# Shaping a minibinder for a rhodanese-like protein

We start with a 74-residue minibinder that has no reliably predicted place on its target, a rhodanese-like protein from Haliscomenobacter. Every structure and binding outcome here comes from computation rather than experiment.

The target: MNLDACEINRWELLRRQLNNLDQQHFQKLQHELPDAVVLDVRTLAEFEAEHLPAAIHMDYFGADLIEKMDALDKSKTYLVYCRSGRRSVRVCVLMRNSGFEKIYNLDGGMKMWV

The starting design: QQHRELSALEEELEEALEVLERIAKAKGRRPASPQFYIRLFEELLKQGGEPVDPEEFVREEFEEMEEEEEEEQQ

Predicted starting complex, target first:
């Protein structure tokens, strides 16, 4: 039987394996862990228009994305977000595969932020 | 003698990425580096279930870029 094959895609499967946080838990964790790093993986234009306090910009579309990722301290806690949650899922998956230990994704992205 | 399956899959992914890069360049933006997409594709292959089609992978990533382009027009 081939039921549900077109509904389950590869990114949804990977997303379900991440530590996904809503806004309240994302904010709480940032407040409770002063050494946590907030990563904004949106475009430069999006970042310059508005961004979370103290966020570090690491453009998902940037040619130097992998270089910037490799320069990060893999032992720290990372709170990763983008606009819709799609770009941040991709970055979180790669960071996990690269040996980062504590990675959290903002589920639904800034679109759900109040 | 050679590992044909890996070479063929890699070539398909590279061709699809070239198309994506041309479209992104025409719209004044760039996709992530090929290394990034290759690593993402490898992670997708570890999942099970349906086989991963490189052309489908690139098409889905292109749709993400179109969504981002709509944001920048404001």
């Amino acid at each position: 039987m081939n039921l549900d094959a077109c509904e389950i895609n590869r990114w949804e499967l990977l997303r379900r394996q991440l530590n996904n946080l809503d806004q309240q838990h994302f904010q709480k964790l940032q407040h409770e862990l002063p050494d946590a790093v907030v990563l904004d993986v949106r475009t430069l234009a999006e970042f310059e228009a508005e961004h979370l306090p103290a966020a570090i910009h690491m453009d998902y579309f940037g040619a130097d994305l992998i270089e910037k990722m490799d320069a990060l301290d893999k032992s720290k806690t990372y709170l990763v977000y983008c606009r819709s949650g799609r770009r941040s899922v991709r970055v979180c998956v790669l960071m996990r595969n690269s040996g980062f230990e504590k990675i959290y994704n903002l589920d639904g992205g800034m679109k759900m932020w109040v | 003698q050679q590992h044909r399956e890996l070479s063929a899959l890699e070539e398909e992914l590279e061709e699809a990425l070239e198309v994506l890069e041309r479209i992104a360049k025409a719209k004044g933006r760039r996709p992530a580096s090929p290394q990034f997409y290759i690593r993402l594709f490898e992670e997708l292959l570890k999942q099970g279930g349906e086989p991963v089609d490189p052309e489908e992978f690139v098409r889905e990533e292109f749709e993400e870029m179109e969504e981002e382009e709509e944001e920048e027009q404001q």

## 1. Arg30→Lys

We begin in a binder loop, where Arg30 has no defined partner. With lysine, the design comes out behind the start in the prediction. It still finds no settled position, so contacts cannot tell us why.

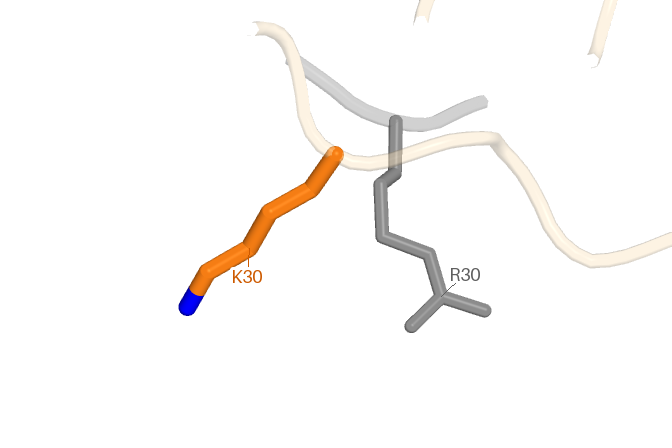
Arg30→Lys, with the old side chain gray and the new one orange; target residues, blue in these close-ups, are too distant to appear. Only one of the repeated predictions is pictured each time, with dashes for its possible hydrogen bonds; only those that persist from model to model count as bonds in the text.

## 2. Glu68→Lys

Next we reverse the charge of Glu68, in the binder's third helix, also without known contacts. Predicted affinity decreases, and the placement stays uncertain.

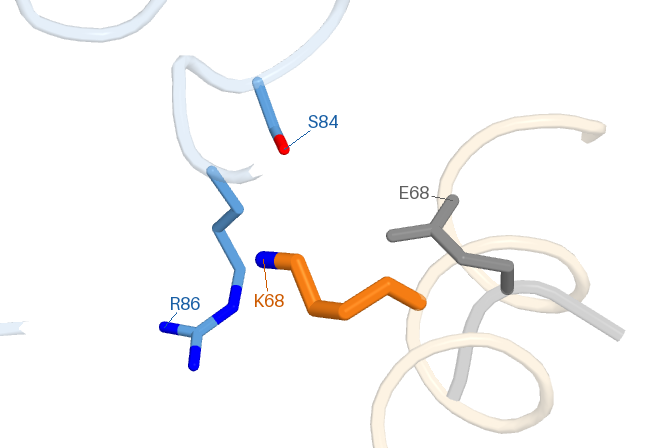
Glu68→Lys, with target Ser84 and Arg86.

## 3. Lys46→Leu

Lys46, in the binder's second helix, has no assigned partner either. Leucine here is expected to give a weaker binder, again with no dependable structure to explain it.

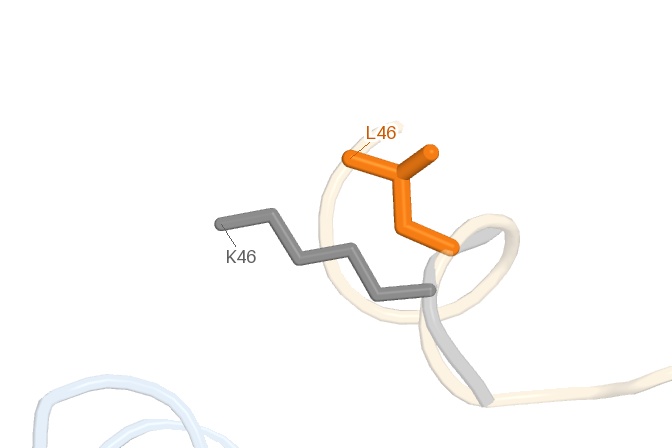
Lys46→Leu, with no target residue close enough to draw.

## 4. Leu40→Arg

On the same helix, we put a charge in place of Leu40, whose contacts are unknown. This design falls behind in the prediction, and its docking remains unresolved.

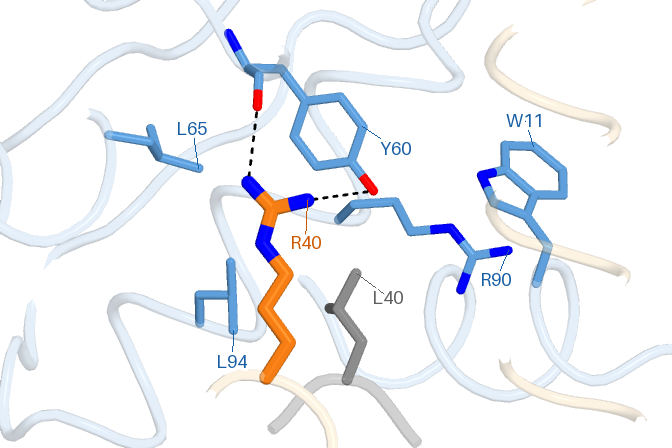
Leu40→Arg, with target Trp11, Tyr60, Leu65, Arg90 and Leu94.

## 5. Gln47→Leu

Further along that helix is polar Gln47, likewise without a known partner. With leucine, predicted affinity increases greatly, and we carry the change forward.

The binder now has a definite position, with Leu47 against target Arg10 and Leu14. A hydrophobic side chain probably suits both that leucine and the arginine's hydrocarbon stem.

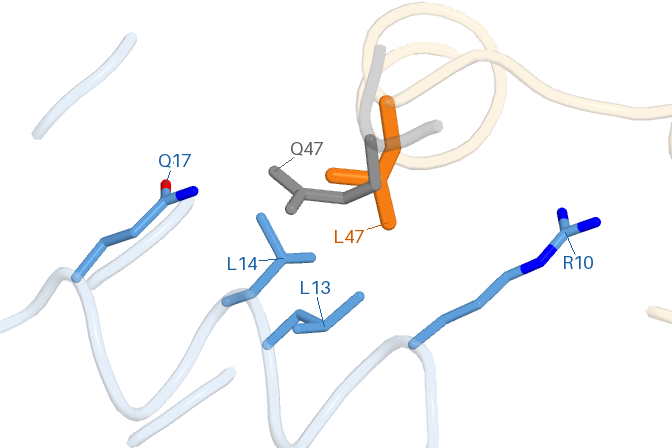
Gln47→Leu, with target Arg10, Leu13, Leu14 and Gln17.

## 6. Leu40→Phe

In the best design so far, binder Leu40 rests against target Trp11, Arg90 and Leu94. Phenylalanine is expected to make a much weaker binder.

The ring keeps Trp11 and Leu94 but trades Arg90 for Val93, and the binder shifts. Since arginine also did poorly, this site may want a hydrophobic side chain of modest size.

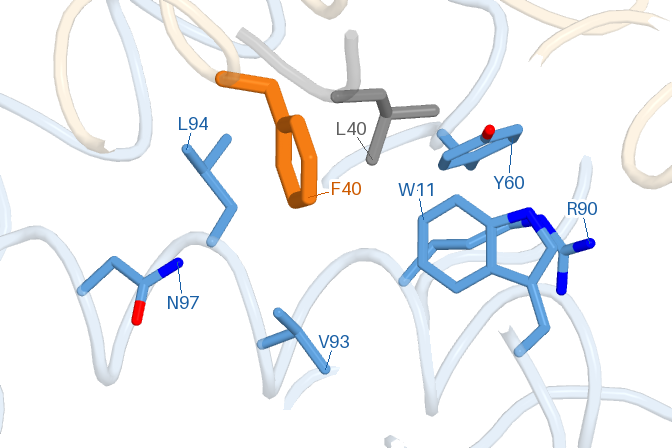
Leu40→Phe, with target Trp11, Tyr60, Arg90, Val93, Leu94 and Asn97.

## 7. Glu43→Asp

Glu43, in the binder's second helix, lies against target Val93, Leu94 and Asn97, hydrogen bonding to the last. Shortening it puts the design far behind in the prediction.

The binder's placement becomes uncertain. Aspartate keeps the charge, so reach or helix stability is the likelier issue.

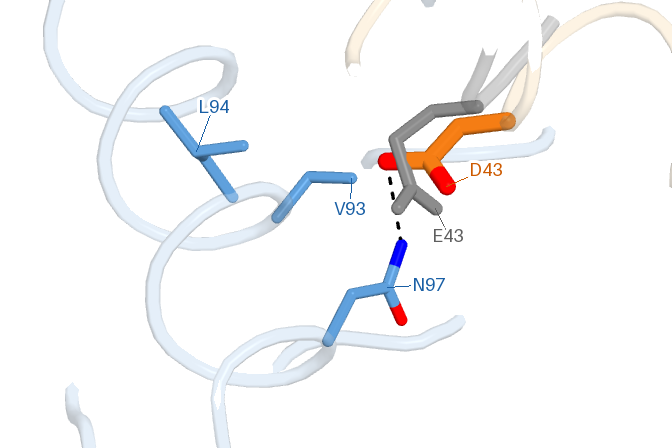
Glu43→Asp, with target Val93, Leu94 and Asn97.

## 8. Arg30→Phe

Binder Arg30 now forms a salt bridge with target Asp59, lies against target Phe61 and hydrogen bonds to its backbone. With phenylalanine, predicted affinity decreases sharply.

No reliable docking remains. Lysine also fell short, so arginine's length and flat, polar tip may matter beyond charge alone.

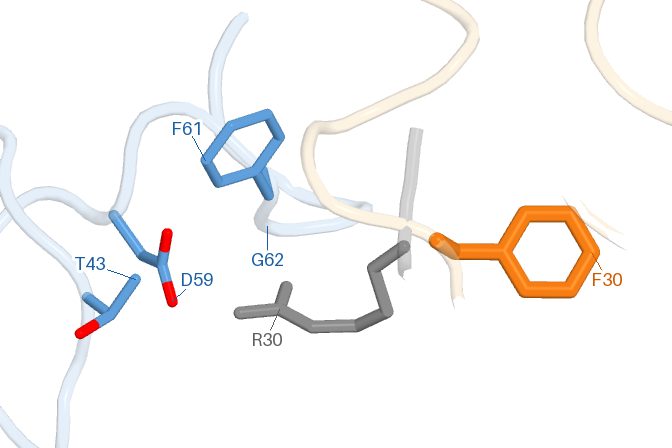
Arg30→Phe, with target Thr43, Asp59, Phe61 and Gly62.

## 9. Glu71→Gly

Glu71, in the binder's third helix, pairs with target Arg86 and Lys111. The glycine design is expected to be a weaker binder.

Glycine makes no lasting contact. The lost salt bridges probably hurt, and its flexibility may loosen the helix.

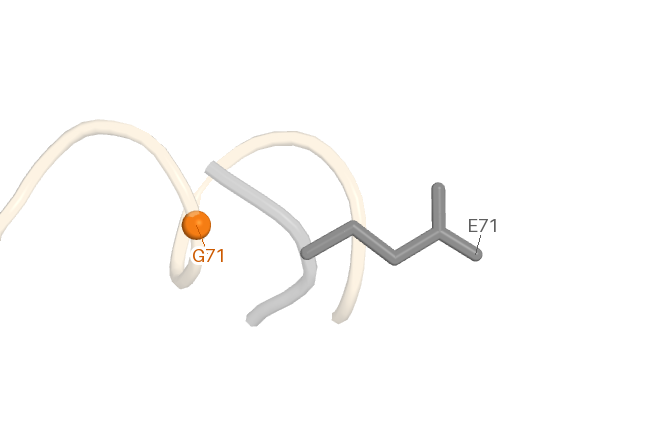
Glu71→Gly, with no target residue close enough to draw.

## 10. Glu68→Gln

Binder Glu68 makes salt bridges with target Arg83 and Arg87, hydrogen bonds to Ser84 and leans on Arg86. Glutamine comes out far behind in the prediction.

The binder no longer docks convincingly. Glutamine is similar in shape but neutral, which suggests this arginine cluster wants a negative charge.

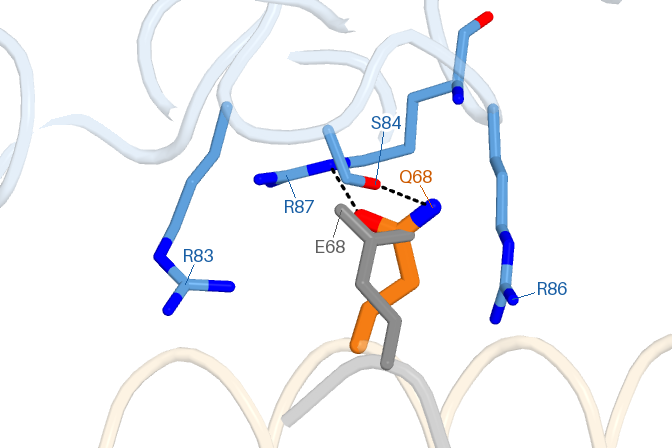
Glu68→Gln, with target Arg83, Ser84, Arg86 and Arg87.

## 11. Pro31→Lys

Back in the binder's loop, Pro31 only grazes target Phe61. With lysine, predicted affinity increases, making this the best design so far.

Lys31 also just brushes Phe61. Neighboring Arg30 gives up its salt bridge and backbone hydrogen bond, and settles against target Thr43. Removing proline may free the loop, but the contacts do not clearly explain the gain.

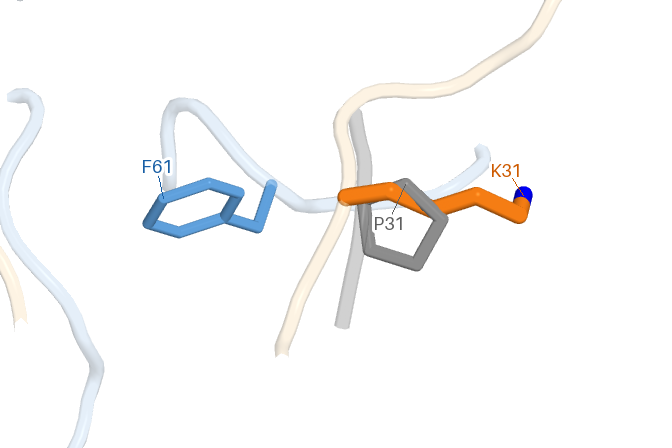
Pro31→Lys, with target Phe61.

## 12. Phe36→Leu

Phe36, in the binder's second helix, touches target Tyr60, Leu65, Ile66, Arg90, Val91 and Leu94. Leucine comes out ahead in the prediction, and joins Leu47 and Lys31 in the design we build on.

Leu36 keeps only Tyr60 and Leu65, so more contact is not always better. Perhaps the ring crowds this largely hydrophobic patch.

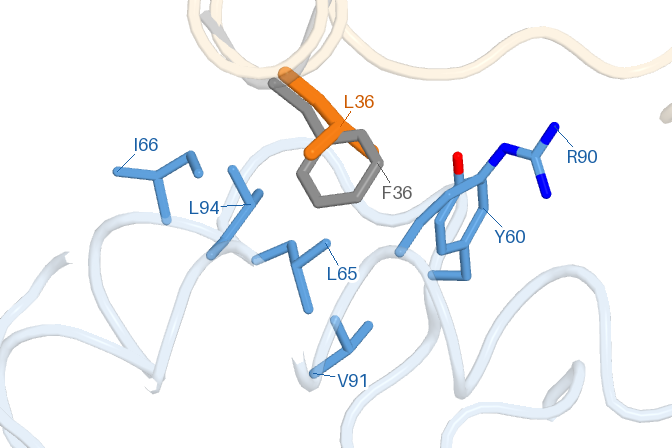
Phe36→Leu, with target Tyr60, Leu65, Ile66, Arg90, Val91 and Leu94.

## 13. Gln73→Pro

Near the end of the binder's third helix, Gln73 has no consistent partner. Proline lowers predicted affinity.

It skims target Glu46 and Arg83. Despite new backbone hydrogen bonds nearby, binder Glu68 loses its salt bridge to Arg83, and Glu71 its bridge to Arg86. Proline may distort the helix end.

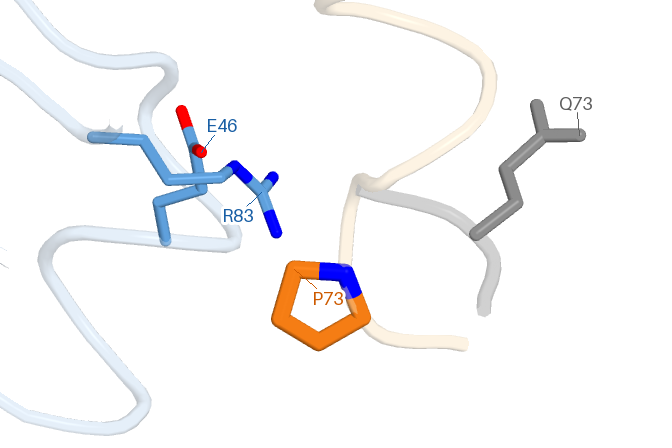
Gln73→Pro, with target Glu46 and Arg83.

## 14. Glu60→Asp

Earlier in that helix, binder Glu60 makes no sustained contact. With aspartate, we expect a much weaker binder.

Asp60 gains salt bridges with target Arg86 and Arg90, but the binder moves: its Leu36 leaves target Leu65, and its Glu43 leaves Leu94. The new charge pairs may come at the expense of the overall fit.

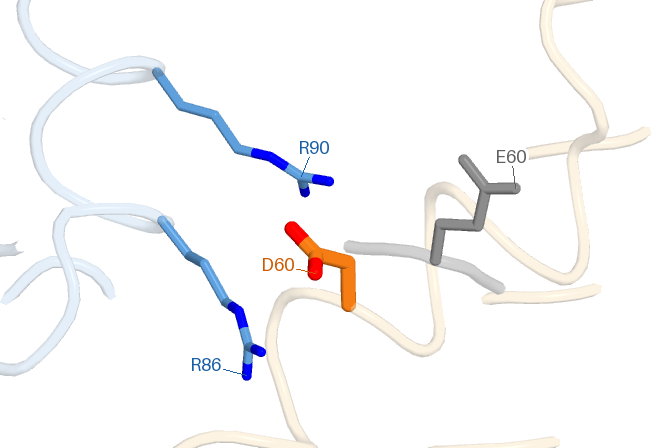
Glu60→Asp, with target Arg86 and Arg90.

## 15. Ser33→Met

Ser33, in the binder's loop, lightly touches target Gly62 and Ala63. Methionine lands far behind in the prediction.

It presses against target Phe61 and Ala63, while binder Arg39 and Glu43 both lose target Leu94. The added bulk may nudge the second helix off its seat.

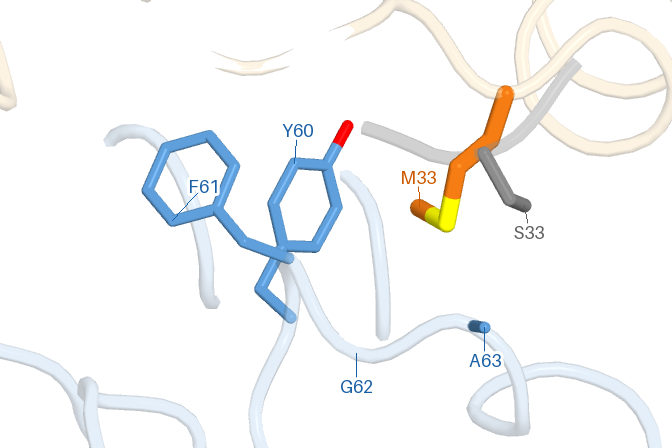
Ser33→Met, with target Tyr60, Phe61, Gly62 and Ala63.

## 16. Glu68→Ala

Binder Glu68 now pairs with target Arg83, Arg86 and Arg87 and hydrogen bonds to Ser84, though it sits near the like-charged Glu46. With alanine, predicted affinity decreases.

Ala68 only grazes Arg86. As with lysine and glutamine, the missing negative charge is the likely cause.

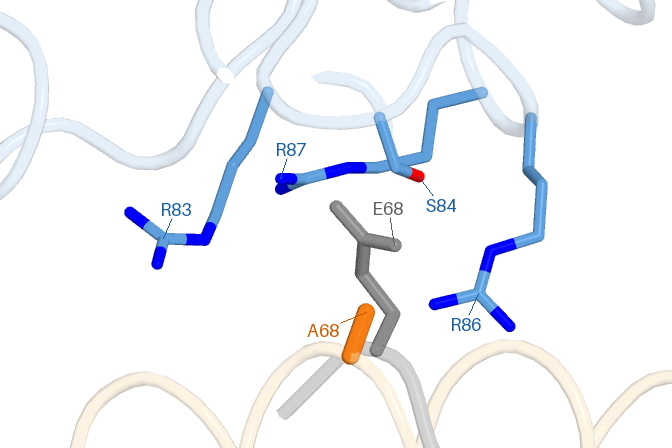
Glu68→Ala, with target Arg83, Ser84, Arg86 and Arg87.

## What this target wants

The best design overall is design 12, carrying Pro31→Lys/Phe36→Leu/Gln47→Leu. It docks convincingly and is expected to be a much stronger binder than the start.

Its sequence: QQHRELSALEEELEEALEVLERIAKAKGRRKASPQLYIRLFEELLKLGGEPVDPEEFVREEFEEMEEEEEEEQQ

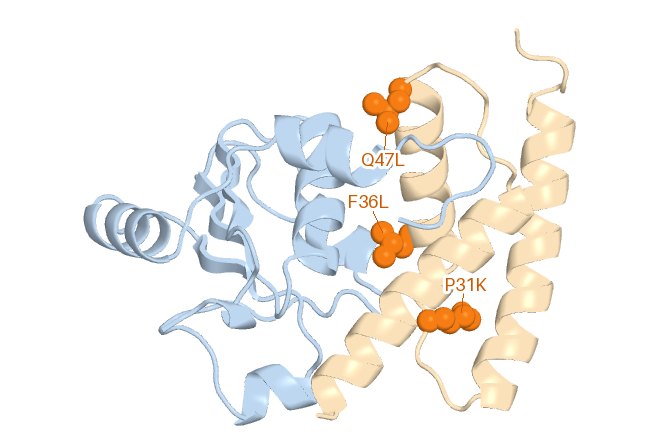
The final complex, with the target pale blue, the binder pale orange and the changed side chains as orange spheres.

On the binder's second helix, the predictions favor leucines: at 36 against target Tyr60 and Leu65, at 40 against Trp11, Arg90 and Leu94, and at 47 against Arg10 and Leu14. They also favor glutamate's full length at 43, reaching target Asn97.

On the third helix, they favor glutamates at 68 and 71, facing the positive patch of target Arg83, Arg86, Arg87 and Lys111. Binder Glu61, Glu64, Met65 and Glu67 also meet the target's arginines, though their roles are untested. In the loop, the preference is for arginine at 30, lysine over proline at 31 and a small residue at 33.

The predictions argue against phenylalanine at binder positions 30, 36 and 40, aspartate at 43 or 60, proline at 73, and removing the negative charge at 68 or 71. Above all, judge a new contact by what it costs the rest of the interface.